# Mutations in an antibody Fv directed at cysteine methyltransferase

The target is cysteine methyltransferase: MIDKQRIYEILSQIPRGRVTTYKEVARLAGTRGYQAVGQIISANPNAPEVPCHRVVRSDGSLGGYAESAGGIPRKIELLTLEGVRVDAGKIADFERVRWHAG

The starting Fv, numbered sequentially along each chain, is: VH: EVQLVQSGAEVKKPGSSVKVSCKASGYTFTRDPMHWVRQAPGQGLEWIGEINTFAGTTNYNQKFKDRATLTVDKSTSTAYMELSSLRSEDTAVYYCARVRYLRGIIYVADIWGQGTLVTVSS VL: DIQMTQSPSSVSASVGDRVTITCKASQGISIALAWYQQKPGKSPKLLIYAANYRPSGVPSRFSDSGSGTDFTLTISSLQPEDFATYFCQQSFGTSFTFGGGTKVEIK

All structures here are computed, and every effect on binding is a prediction drawn from them rather than a measurement.

Step 1. VH Y101K, VH I105Q and VL F92N are made together. VH Y101 rests on target P48 and L78 and hydrogen-bonds to E82, VH I105 grazes target R74 and L81, and VL F92 covers target T80, L81 and G83. Computed binding goes down sharply, and the starting design remains the running best. No reliable pose emerges. Replacing nonpolar surface with polar groups probably suits the target's leucines poorly, though no single mutation can be blamed.

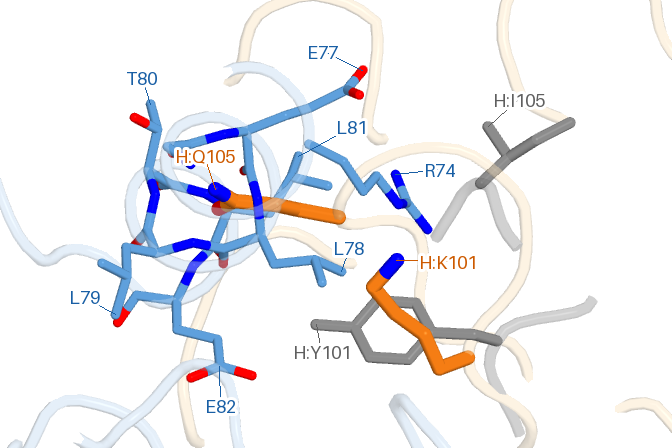
VH Y101K and I105Q, overlaid on the earlier pose near target R74, L78, L81 and E82, with old side chains gray, new ones orange and target residues blue. Dashes in these pictures mark polar contacts in a single prediction; the text goes by what most predictions agree on, which may be fewer bonds.

Step 2. VL S30R replaces a CDR-L1 serine that only brushes target L81. The mutation is predicted to be very harmful and is discarded. The model cannot place the variant with confidence; a long, charged side chain may fit badly beside that leucine.

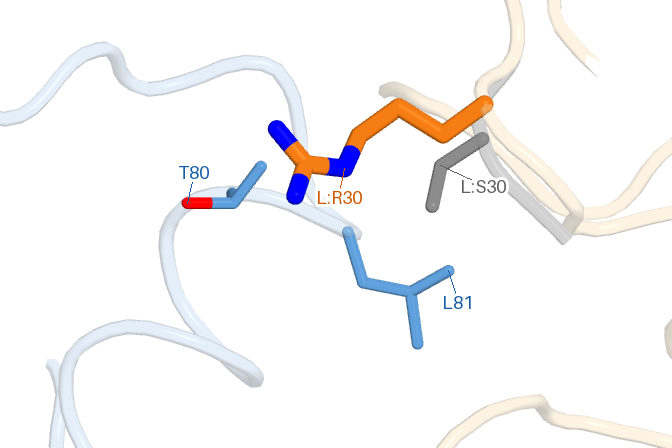
VL S30R beside target T80 and L81.

Step 3. VH I105L changes the CDR-H3 isoleucine that lightly touches target R74 and L81. It is predicted to be harmless but of no clear benefit, so the running best stands. Leucine makes the same faint contacts, as seems reasonable for an equally nonpolar isomer.

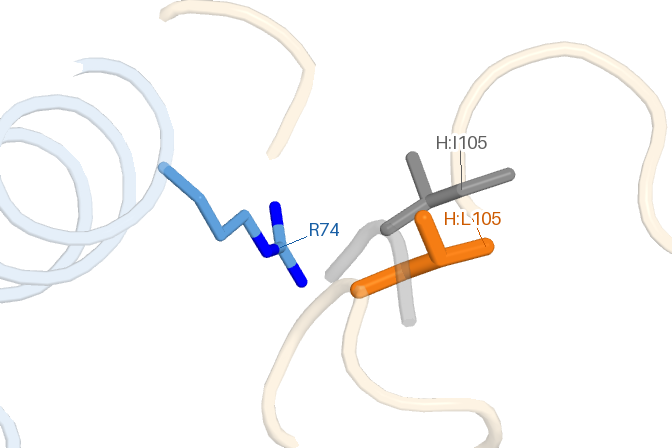
VH I105L beside target R74.

Step 4. VH I105L is combined with VL P55Q and VL T94I. VH I105 skims target R74 and L81, VL P55 in CDR-L2 has no lasting target contact, and VL T94 hydrogen-bonds through its backbone to target R16. Computed binding goes up, and all three mutations enter the running best. The mutated positions keep their contact patterns, while VH N59 gains a hydrogen bond to the target R16 backbone and VL F92 loses target G83. These shifts do not reveal which mutation helps.

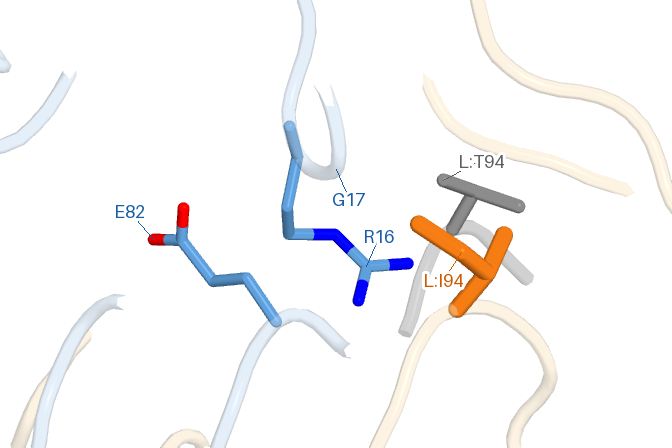
VL T94I near target R16, G17 and E82.

Step 5. VL I94T restores threonine where the isoleucine backbone bonds to target R16. The reversion is predicted to strengthen binding and is kept. VL T94 now lies against target R16, VH Y101 and R31 gain hydrogen bonds to target R16 and N46 respectively, and VH F54 reaches target Y8. Target R16 loses its salt bridge with VH E50 and its bond to VH N59, and VL F92 leaves target T80. The smaller, polar threonine may let the loops settle better around the arginine. Since VH I105L alone changes little, the retained VL P55Q appears to contribute, perhaps jointly with it, for reasons the contacts leave unexplained.

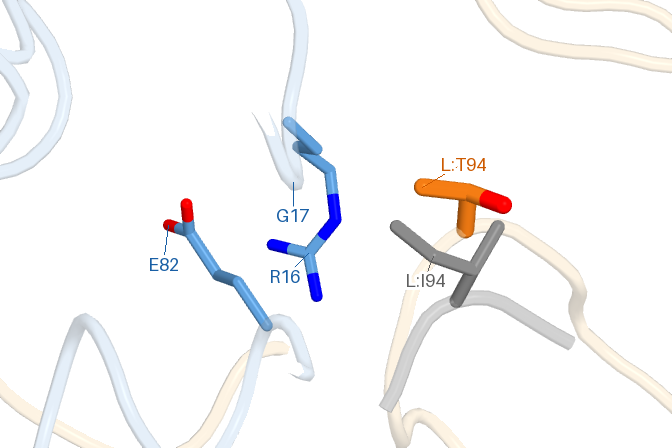
VL I94T near target R16, G17 and E82.

Step 6. VH R31Y, VH L105R and VL G93Y are introduced. VH R31 hydrogen-bonds to target N46, VH L105 by now nestles against target R74, E77, L78 and L81, and the VL G93 backbone bonds to target R16 and L81. The set is predicted to weaken binding greatly and is dropped. With no dependable pose, the cause is uncertain: a lost hydrogen bond, a new positive charge beside target R74 and crowding at the glycine are all plausible.

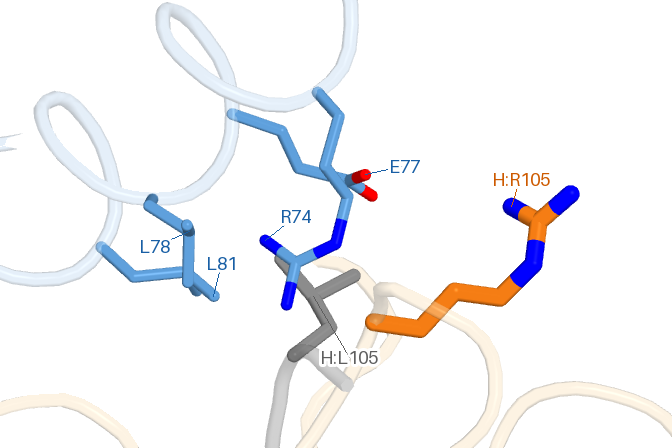
VH L105R among target R74, E77, L78 and L81.

Step 7. VL S30R is applied to the present running best, where the serine still just reaches target L81. Computed binding falls steeply, and serine stays. Again the complex cannot be modelled confidently, suggesting that arginine suits this edge of the interface poorly in either background.

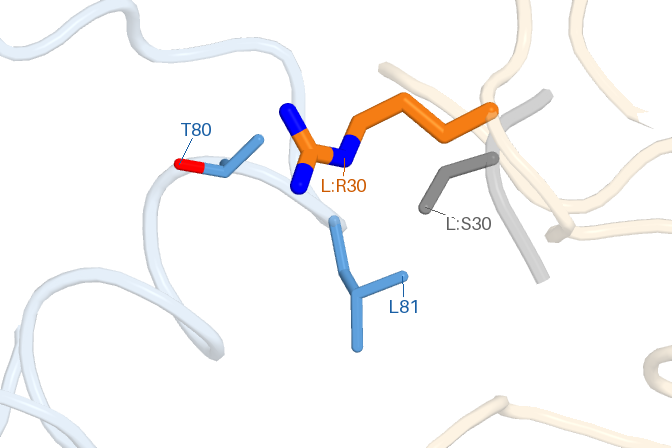
VL S30R next to target T80 and L81.

Step 8. VH T57I, VH R100P and VL A32V come together. VH T57 leans on target Q13, while VH R100 and VL A32 have marginal contact with target E49 and L81, respectively. The combination is predicted to be very harmful and is not retained. Its placement is unresolved. Proline might distort CDR-H3 just before VH Y101, but its effect cannot be separated from the others.

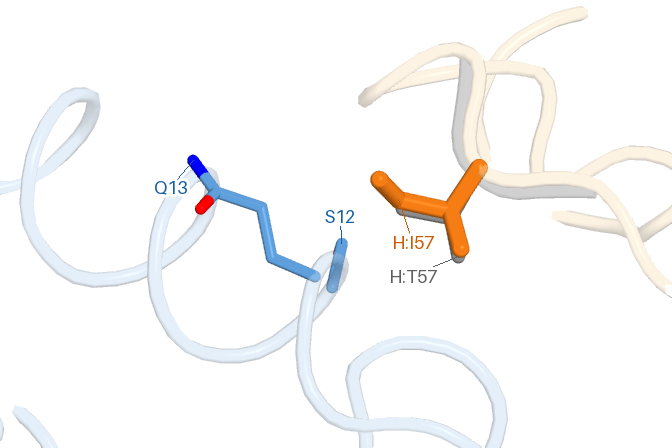
VH T57I, overlaid on the earlier pose beside target S12 and Q13.

Step 9. VL F92I replaces the CDR-L3 ring lying over target L81 and G83. A large drop in computed binding follows, so phenylalanine stays. No trustworthy pose is available, but because isoleucine is also hydrophobic, the ring's size and flat shape probably matter.

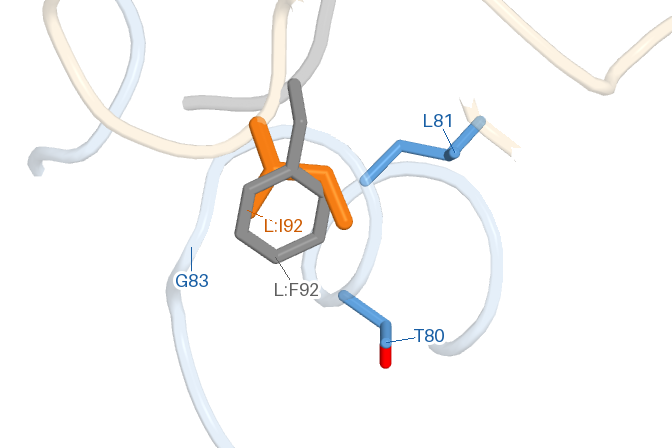
VL F92I near target T80, L81 and G83.

Step 10. VH L105A and VH I106P accompany VL T94I. VH L105 sits against target R74, E77, L78 and L81, VH I106 grazes target L81, and VL T94 contacts target R16. Together they are predicted to weaken binding severely, and none is kept. The variant finds no convincing pose. Alanine would cover less of the target helix and proline could constrain the loop, while step 5 already favors threonine at VL 94; their shares of the loss are unknown.

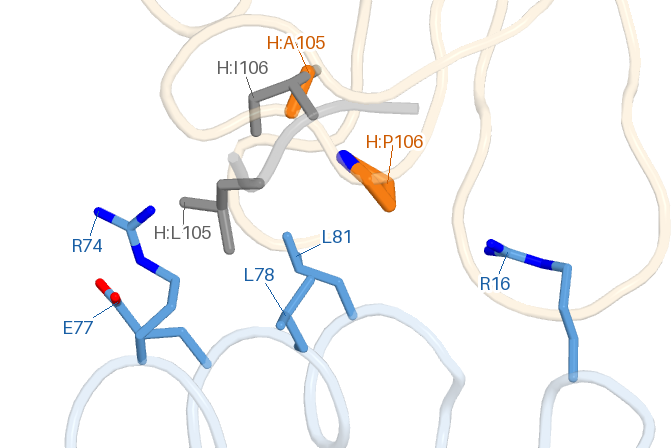
VH L105A and I106P, overlaid on the earlier pose near target R16, R74, E77, L78 and L81.

Step 11. VH G104K adds a side chain to a CDR-H3 glycine whose backbone hydrogen-bonds to target R74. Computed binding goes far down, leaving the running best unchanged. Lysine makes no stable target contact. VH Y101 trades target R16 and E49 for R74 and L81, and the salt bridge from VH E50 to target R16 returns. The loop may need glycine's backbone freedom, or lysine may be repelled by target R74.

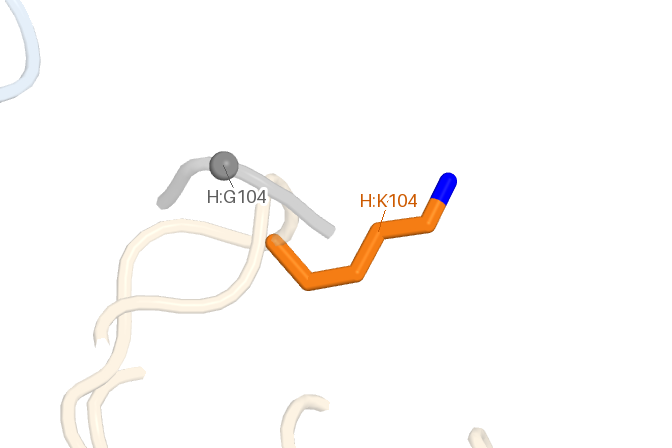
VH G104K, with the previous binder overlaid on the new pose.

Step 12. VH D32N changes a CDR-H1 aspartate lying near target E49, which is also negatively charged. The mutation is predicted to be helpful and joins the running best. Asparagine touches that glutamate only lightly, and VH N52 gains a hydrogen bond to the target S12 backbone. A neutral amide of similar size probably relieves the charge repulsion.

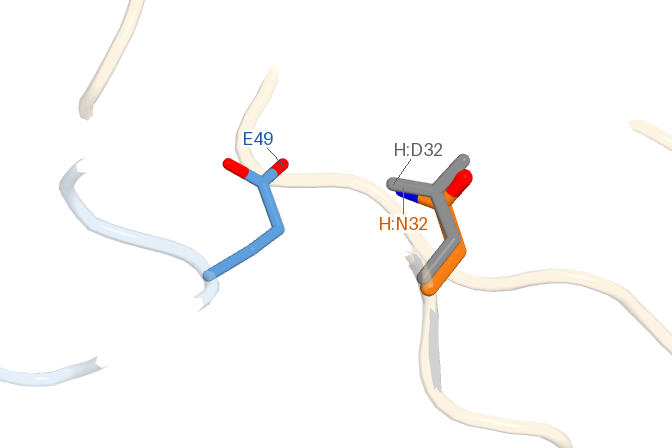
VH D32N beside target E49.

Step 13. VH Y101F removes the hydroxyl from a tyrosine that hydrogen-bonds to target R16, R54 and E82. The residue also rests on target P48, E49 and L78, with a backbone bond to E49. The change is predicted to weaken binding greatly and is rejected. No reliable pose remains even though the ring is preserved, which points to the hydroxyl as an anchor among these charged side chains.

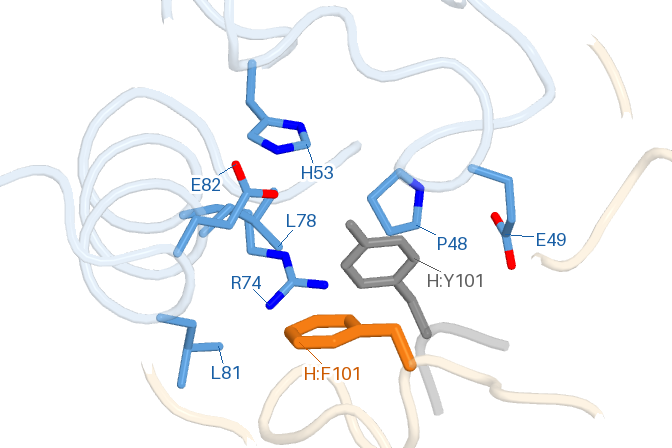
VH Y101F among target P48, E49, H53, L78 and E82.

Step 14. VH F54I replaces the CDR-H2 ring spread along helical target residues Q5, Y8, E9 and S12. Computed binding drops markedly, and phenylalanine is retained. The Fv adopts a different pose, with isoleucine against target E9, I10 and Q13. A branched side chain apparently cannot hold the same helix face as the broad ring.

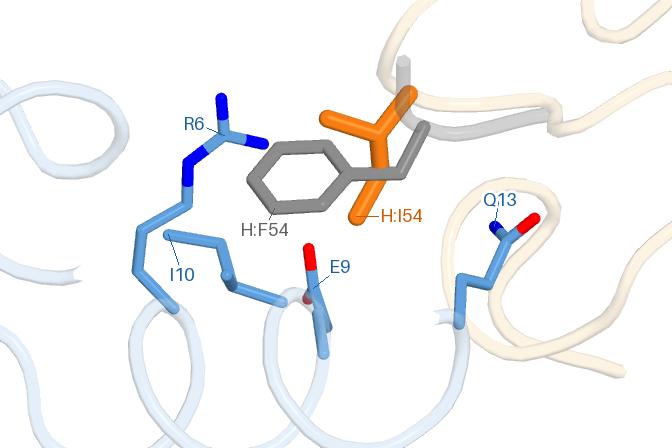
VH F54I near target R6, E9, I10 and Q13, with the previous binder overlaid on the new pose.

Step 15. VH R100Q, Y101W and I106P all alter CDR-H3. VH R100 and I106 brush target E49 and L81, respectively, while VH Y101 bonds to target R16, R54 and E82 and lies on P48, E49 and L78. The set is predicted to be very harmful and is discarded. Glutamine has no persistent contact, proline rests on target L81, and tryptophan meets target P48, R74 and L78 without tyrosine's hydrogen bonds. VH E50 regains target R16 and VH F54 reaches target V50, but VH N52 and R103 lose their bonds to target S12 and R74, and VH A55 leaves target Q13. The missing hydroxyl is a likely contributor, given step 13, though it is not isolated here.

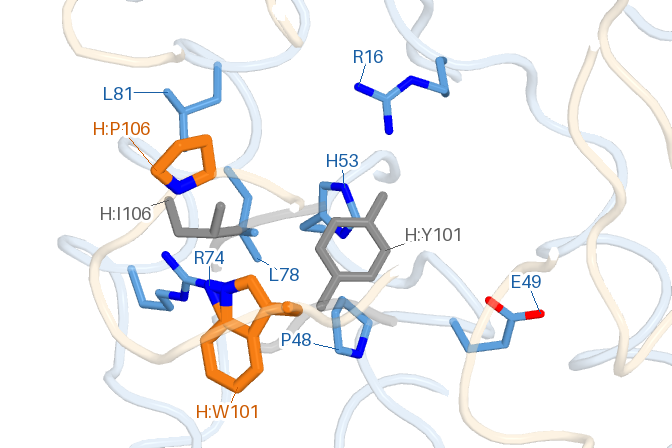
VH Y101W and I106P near target R16, P48, R74, L78 and L81.

The best design overall carries VH D32N, VH I105L and VL P55Q, and its predicted binding is far better than that of the starting Fv. Its sequence is: VH: EVQLVQSGAEVKKPGSSVKVSCKASGYTFTRNPMHWVRQAPGQGLEWIGEINTFAGTTNYNQKFKDRATLTVDKSTSTAYMELSSLRSEDTAVYYCARVRYLRGLIYVADIWGQGTLVTVSS VL: DIQMTQSPSSVSASVGDRVTITCKASQGISIALAWYQQKPGKSPKLLIYAANYRQSGVPSRFSDSGSGTDFTLTISSLQPEDFATYFCQQSFGTSFTFGGGTKVEIK

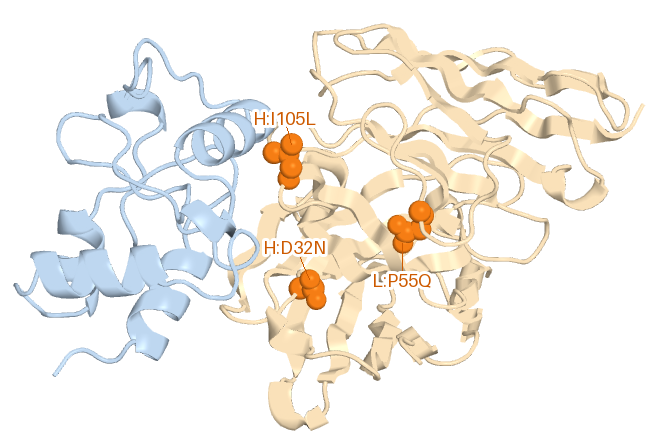
The final complex, with the target pale blue, the binder pale orange and side chains that differ from the start as orange spheres.

The predictions favor a binder anchored by tyrosine at VH 101, whose hydroxyl engages target R16, R54 and E82. They favor phenylalanine over isoleucine both at VH 54, along the target helix from Q5 to S12, and at VL 92, over target L81 and G83. Glycine at VH 104 and a sizeable nonpolar residue such as leucine at VH 105 suit the target helix from R74 to L81. Target R16 is enclosed by VH Y107, VL F96, the VL S91 and G93 backbones, and VL 94, where threonine is preferred to isoleucine. Glutamine at VL 55 appears useful without touching the target. The models disfavor a negative charge at VH 32 near target E49, arginine at VL 30 and lysine at VH 104, as well as every tested combination that puts proline in CDR-H3.